Interviewer: The target is an NlpC/P60 cysteine peptidase (clan CA, family C40) from Trichomonas vaginalis: MFTILFSVAECGRHRHRNVEEKPVANTRGDDIWNVACSRLGCPYVWGATGPNQFDCSGLTQWAHRQVGINIPRVTYDQVRGGFETNGMRGDICCFYEPCSHVGICDGVGNYIHAPHSGDVVRISNYWVNVKQFRRYW

The starting design is a 73-residue minibinder: QKLSEEERKEVKKMMIIIMIKHEEAKKEIFKLEKELEEASGNKKKVFEIKFKIEVIGKKLYTYEKIYAILASL

Here is the predicted structure of the unmutated complex.
Amino acid sequence: MFTILFSVAECGRHRHRNVEEKPVANTRGDDIWNVACSRLGCPYVWGATGPNQFDCSGLTQWAHRQVGINIPRVTYDQVRGGFETNGMRGDICCFYEPCSHVGICDGVGNYIHAPHSGDVVRISNYWVNVKQFRRYW
Amino acid sequence: QKLSEEERKEVKKMMIIIMIKHEEAKKEIFKLEKELEEASGNKKKVFEIKFKIEVIGKKLYTYEKIYAILASL
């Protein structure tokens, strides 16, 4: 019965309302990152693919779909597609070997992800073992 | 090829158990990541924590494969 209790109205709201951000160079990766960040606070749910609940690979899949890119559903297939990169904003970051957790990186040491049950979509940093980056855009 | 209704119910119970184990392992990894932040500067402790994370990461992959096998029955 418990709810950590964020209202549905809080889940998925874009938090940026000021004008300090302007697109300097807008790639498909920037769009993927921005769309993923629009889901901050959405609950983690095993097997979920959005728009308001996600597991780790469901979030990456949902974000890519919003910019017209279809990627595989499960983590280990996602790491086998696209191109390996050095990690630019909007690339998928893969964790552990074999890859069993994914997020979308910002290119400067952070990633957005849906971590595990009882948590929400949030931003974390890279100091954990990122094993590779994949780009589908 | 076909499972009975009772066998299908048992497979679903096993899938729930594997999902729970997977999610518990993920929670443990995120606890270890916090410990890793706190251990910066202690090279032995950093190595030990990174090793534990690698071991649990392999468990995550194993649970995902078992779940997929059960889901295919």

Where do they meet?

Designer: Mostly along target loops. The binder's first helix faces target Y44, W46, Y96, H101 and P115 to S117, while its second lies across Y76, Y96, P98 and S100. All structures and binding effects here are predictions, with no measurement behind them.

Interviewer: Trial 1 makes the binder mutations F30→S, against target H101, H113, P115 and H116, and Y61→F, against target P98. What happens?

Designer: The pair is superior by the score and carries forward. S30 hydrogen-bonds to target H116 and R122, while F61 adds contact with Y76 and a backbone bond to S100. Either mutation could be responsible.

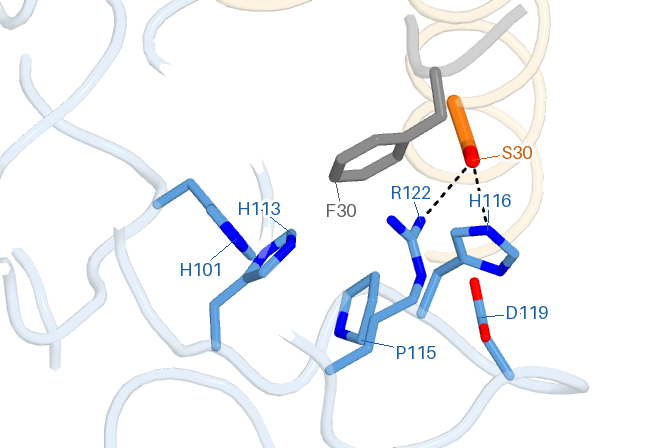
F30→S near target H101, H116 and R122, with the old side chain gray, the new orange and target residues blue. Dashes in these pictures mark polar contacts in a single prediction; the text counts only contacts that most of the models share.

Interviewer: What about I53→V, beside target Y96 and W127, with K58→H, which bonds to target E97's backbone?

Designer: They are predicted to diminish binding. V53 keeps its neighbors and adds target V128, but H58 loses the bond, and binder Y67 loses its own to target W46. Those losses may explain it.

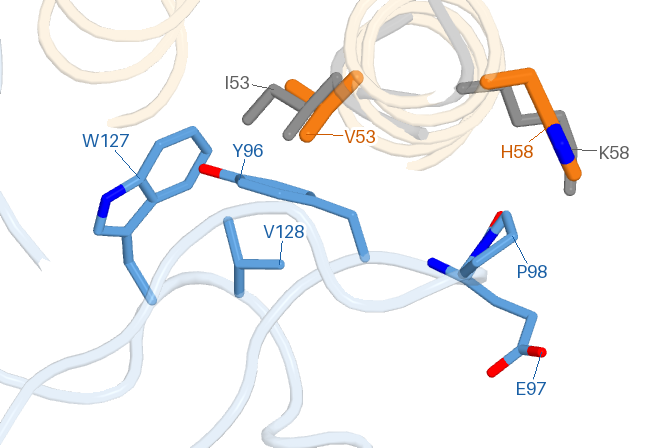
I53→V and K58→H near target Y96, E97 and W127.

Interviewer: And K65→F with A68→Q, where neither original residue steadily touches the target?

Designer: That variant is far inferior by the score. Q68 meets target Y76, which F65 only grazes, and binder F61 loses its backbone bond. Leaving a hydrophobic ring poorly buried may be costly.

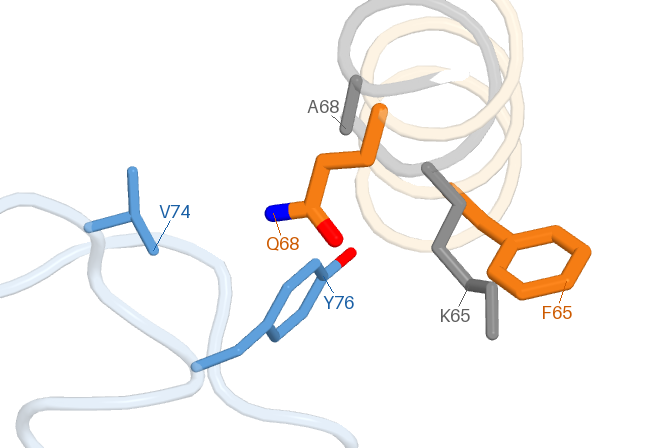
K65→F and A68→Q near target V74 and Y76.

Interviewer: Trial 4 tries L60→S and E64→Y. Both originals touch target S100, and L60 also touches Y96.

Designer: This is predicted to destabilize the complex greatly. Y64 reaches target W46 and V74 to Y76, but S60 loses Y96. The new contacts apparently cannot offset lost packing and hydrogen bonds.

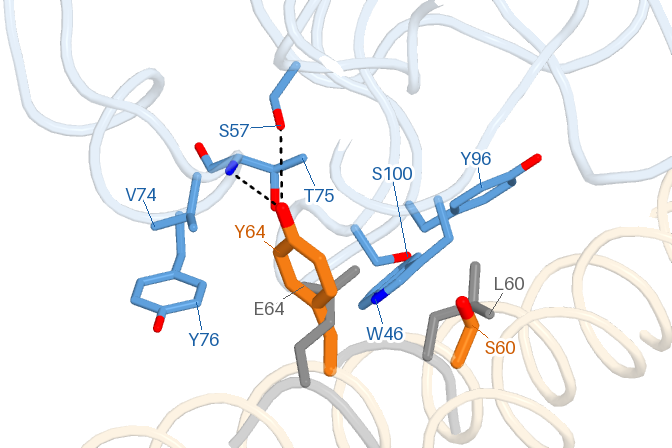
L60→S and E64→Y near target W46, Y76 and Y96.

Interviewer: Suppose M19→V, against target W46, accompanies K65→F and A68→Q?

Designer: Predicted binding diminishes sharply, and no reliable pose emerges. The latter two already fare badly together, so valine cannot be singled out.

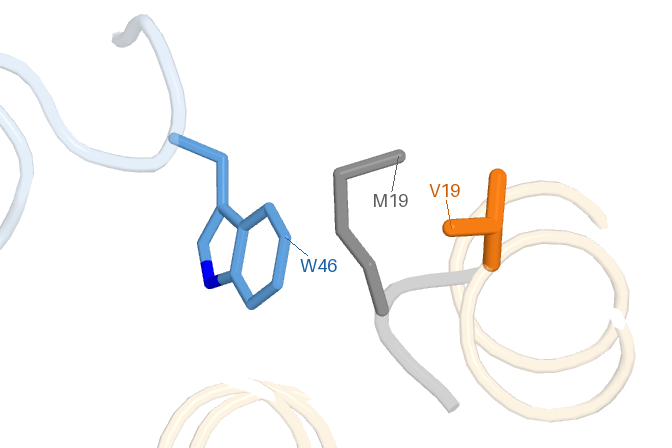
M19→V beside target W46.

Interviewer: Trial 6 combines E23→L, K50→M and F61→D. E23 hydrogen-bonds to target Y44 and S117, K50 grazes W127, and F61 rests against Y76 and P98.

Designer: By the score it is far inferior, and its placement is uncertain. Leucine cannot make glutamate's side-chain bonds, and aspartate puts charge where a ring packs; either could matter.

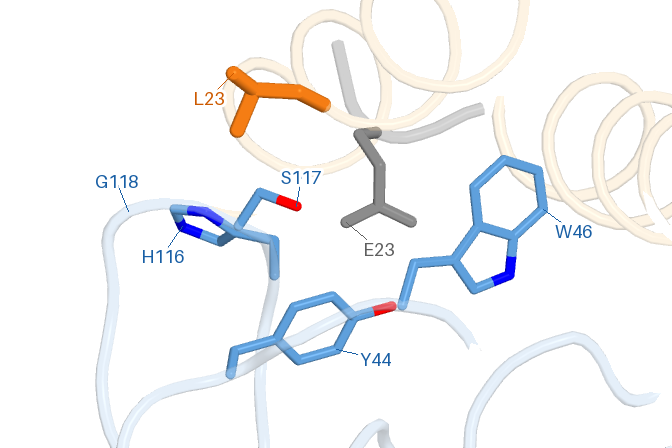
E23→L near target Y44, W46 and S117.

Interviewer: What of S30→F, E64→Q and A68→Q? S30 bonds to target H116 and R122, E64 touches S100, and A68 has no steady partner.

Designer: They are predicted to boost binding greatly, and join F61 in the best design so far. F30 again nestles among target H101, H113, P115 and H116. Q64 hydrogen-bonds to target T75 and the S100 backbone, and Q68 touches V74. Unlike glutamate, glutamine can donate hydrogen bonds, which may suit this spot, though the credit is shared.

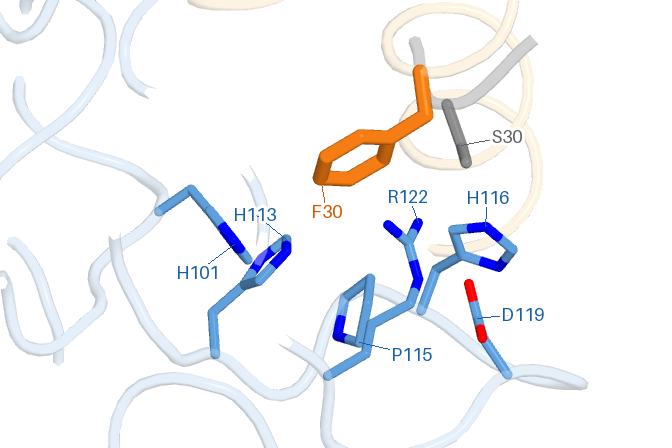
S30→F near target H101, H113, P115 and H116.

Interviewer: Trial 8 brings K50→R, F61→I and Y67→M. K50 now grazes target N129, F61 touches Y76 and P98, and Y67 bonds to target W46.

Designer: The complex is predicted to be strongly destabilized. With no trustworthy pose, I can only suspect the removal of two aromatic rings from the interface.

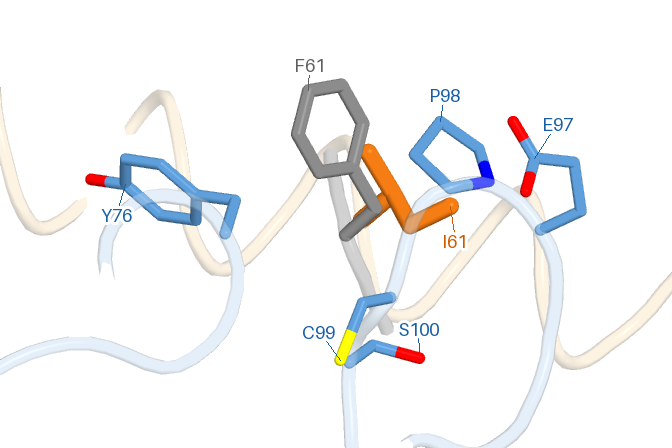
F61→I overlaid on the earlier pose, near target Y76 and P98.

Interviewer: How about E23→L, at target Y44 and S117, with F61→N, at Y76 and P98?

Designer: That is far inferior by the score, with no dependable pose. As in trial 6, a hydrophobic residue at a polar site and a polar one at a packing site seem mismatched.

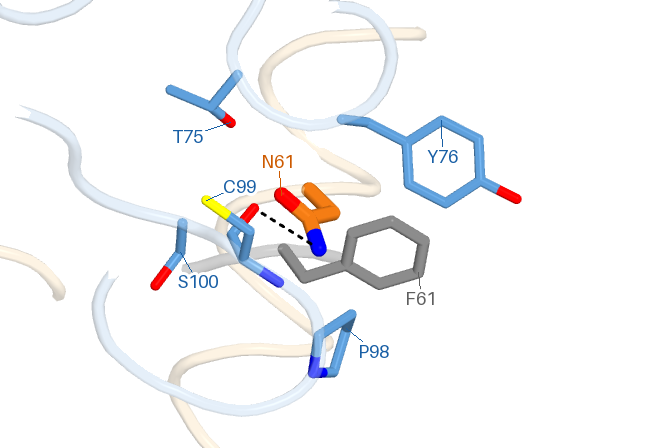
F61→N near target Y76 and P98.

Interviewer: Trial 10 has E23→Q, K26→E and L60→M. E23 bonds to target Y44 and S117, K26 to H101 and the P115 backbone, and L60 touches Y96 and S100.

Designer: Binding is predicted to diminish greatly. Q23 loses its bonds, E26 bonds to target Y44 and S117 instead, and M60 leaves Y96. Glutamate cannot replace lysine as a donor to a backbone carbonyl, which may contribute.

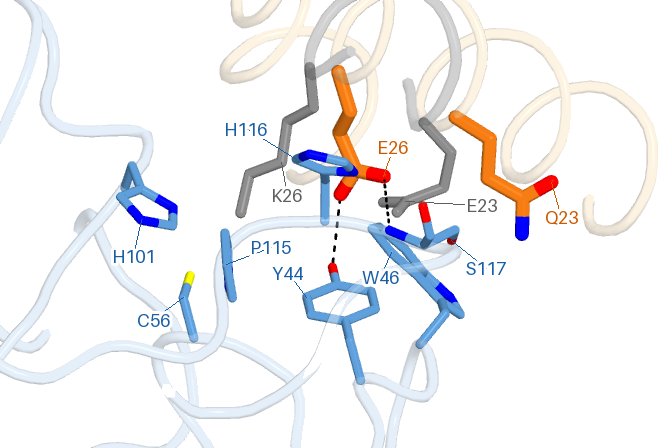
E23→Q and K26→E near target Y44, H101 and S117.

Interviewer: And E23→R and K26→N at those same bonding sites, plus E54→F, which skims target K131?

Designer: The score makes this far inferior. Its pose is unresolved, but reversing one charge and removing another plausibly disrupts the first helix's hydrogen bonds.

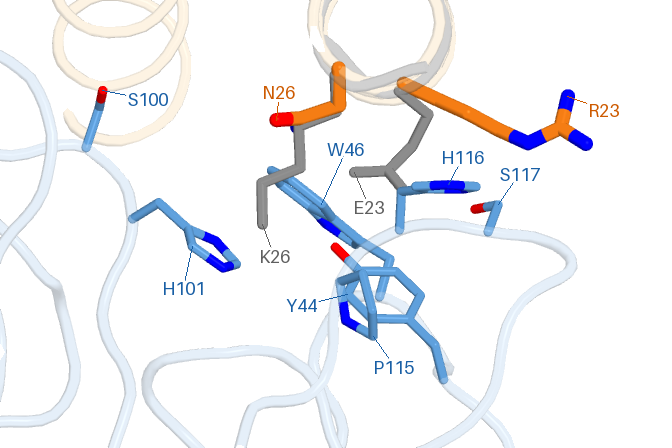
E23→R and K26→N overlaid on the earlier pose, near target Y44 and H101.

Interviewer: Trial 12 pairs M19→I, against target W46, with Q64→E, which bonds to T75 and S100.

Designer: They are predicted to destabilize the complex severely. I19 still touches target W46, while E64 keeps T75 but loses Y76 and S100. That points toward the missing amide without isolating it.

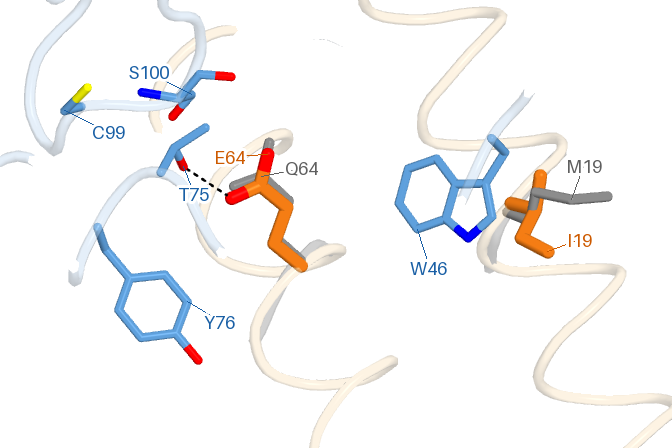
M19→I and Q64→E near target W46, T75 and S100.

Interviewer: What follows from F30→L, among the target histidines and P115, and K65→E, now against target Y76?

Designer: A design far inferior by the score. L30 retains only target H116, and E65 hardly reaches Y76. Leucine probably lacks the breadth to span the histidines.

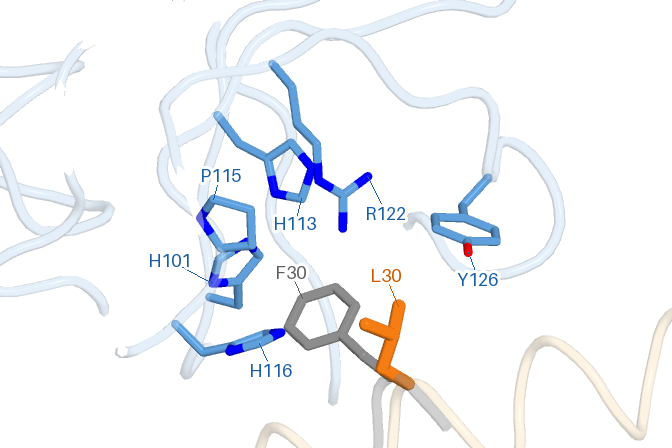
F30→L near target H101, H113 and H116.

Interviewer: Trial 14 makes H22→Y at target W46, E23→L at target Y44 and S117, and L60→H at Y96 and S100.

Designer: Predicted binding diminishes steeply, and the binder has no convincing placement. E23→L recurs in such results, though always alongside other mutations.

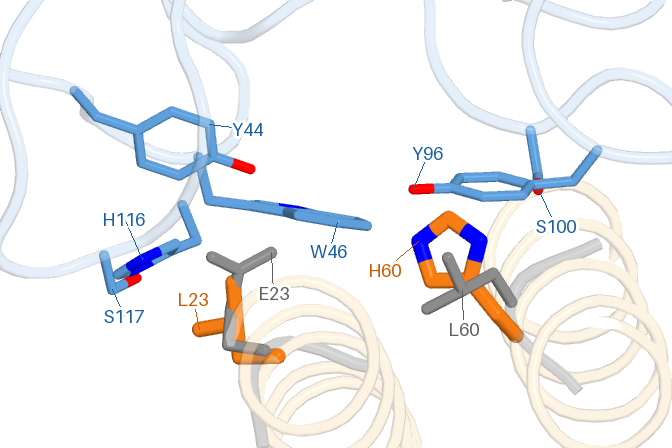
E23→L and L60→H overlaid on the earlier pose, near target Y44 and Y96.

Interviewer: Consider K27→P, I29→V and E33→M. K27 touches target H116, I29 touches Y96, and E33 hydrogen-bonds to Y96.

Designer: The trio is inferior by the score. P27 and V29 keep their partners, while M33 trades the bond for packing against target Y96, Y126 and N129. That trade may cost something, as may proline within a helix.

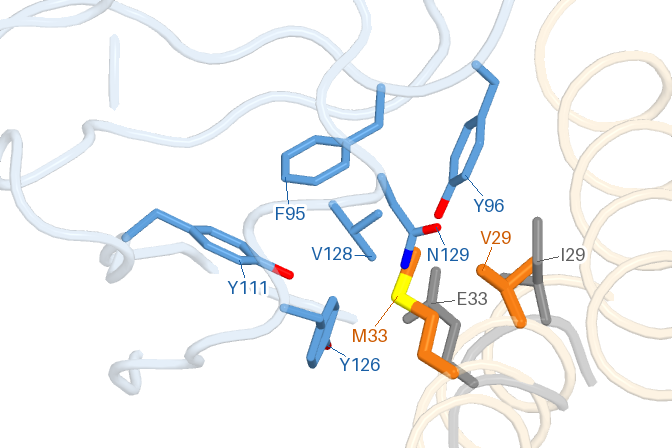
I29→V and E33→M near target Y96, Y126 and N129.

Interviewer: What about Q64→E, at target T75 and S100, with K65→R, at Y76?

Designer: This is predicted to destabilize the complex greatly. R65 keeps target Y76, but E64 loses its hydrogen bonds. Together with trial 12, that suggests the neutral amide matters.

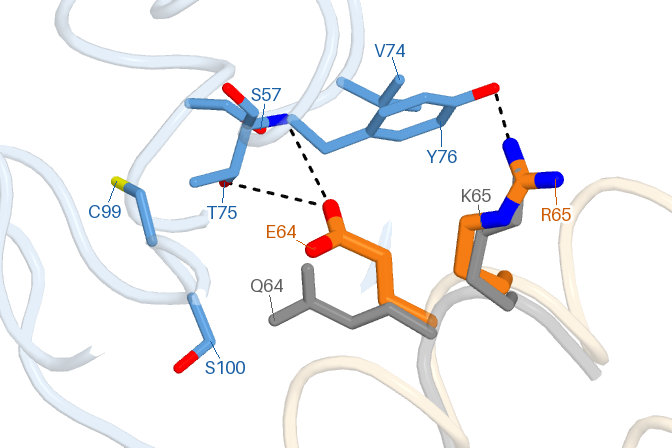
Q64→E and K65→R near target T75, Y76 and S100.

Interviewer: Trial 17 joins I53→F, against target Y96, to K65→E, against Y76.

Designer: It is far inferior by the score. No reliable contacts are available to explain why; crowding and charge reversal are both candidates.

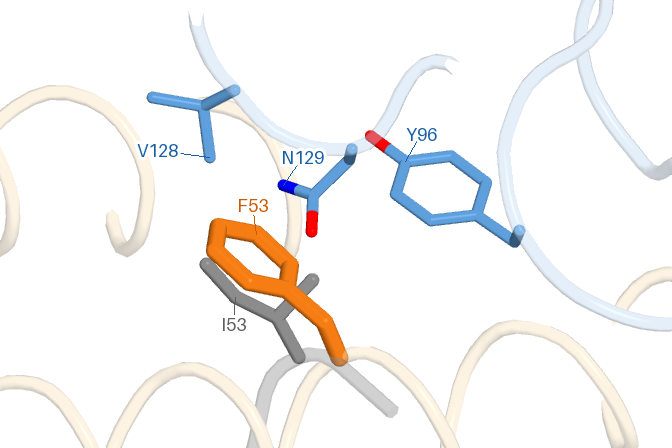
I53→F near target Y96, V128 and N129.

Interviewer: And F30→I, among the target histidines, with G57→M, whose backbone bonds to target S100?

Designer: Binding is predicted to diminish drastically, leaving the pose uncertain. Isoleucine may fit the histidines poorly, and methionine may block the close approach that glycine allows.

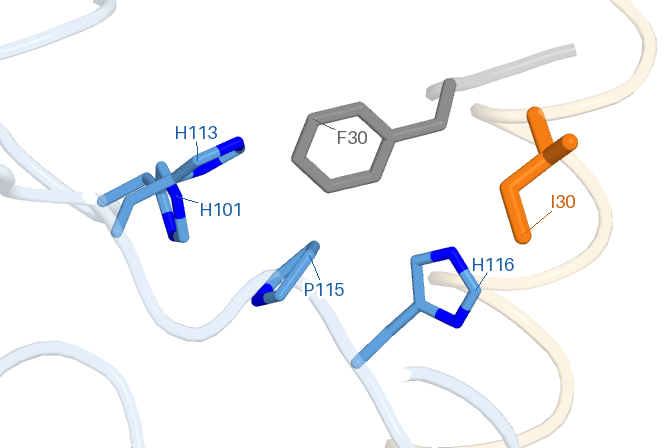
F30→I near target H101, H113, P115 and H116.

Interviewer: Trial 19 tries M19→V, E54→R and Q68→W. M19 touches target W46, E54 skims K131, and Q68 touches V74.

Designer: These are predicted to stabilize the complex, and all are kept. V19 retains target W46, R54 has no steady partner, and W68 lies against target R73 and V74. The broad indole ring is a plausible contributor, though it is never tested alone.

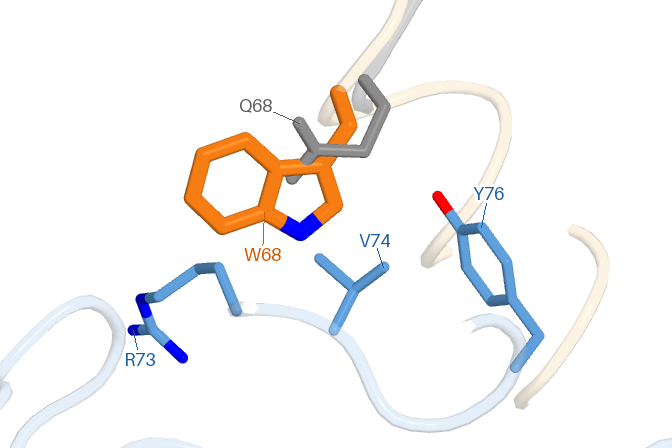
Q68→W near target R73, V74 and Y76.

Interviewer: Which design is best overall?

Designer: That one, which is far superior to the start by the score and has a confidently predicted interface. It carries M19→V, E54→R, Y61→F, E64→Q and A68→W: QKLSEEERKEVKKMMIIIVIKHEEAKKEIFKLEKELEEASGNKKKVFEIKFKIRVIGKKLFTYQKIYWILASL

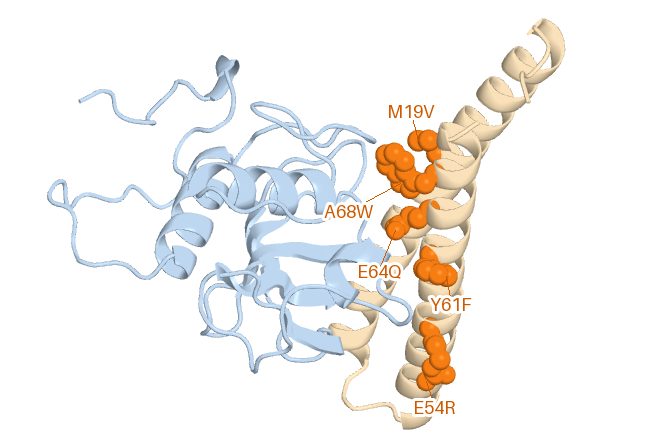
The final complex, with the target pale blue, the binder pale orange and side chains that differ from the start as orange spheres.

Interviewer: What does this target want from a binder?

Designer: Since the mutations come in groups, each preference is an inference. On the first helix, the predictions favor E23 accepting hydrogen bonds from target Y44 and S117, K26 donating them to H101 and P115, and aromatic F30 among the histidines. Methionine or valine at 19 can cover target W46.

On the second helix, they favor tiny G57 beside target S100, hydrophobic I53 and L60 against Y96, and aromatic F61 against Y76 and P98. Binder Q64 supplies an amide for target T75 and S100, Y67 a bonding ring for target W46, and W68 a broad surface for target R73 and V74.

They disfavor combinations that replace binder E23 or K26, put aliphatic residues at 30, remove the ring at 61, add bulk at 57, or place negative charge at 64 or 65.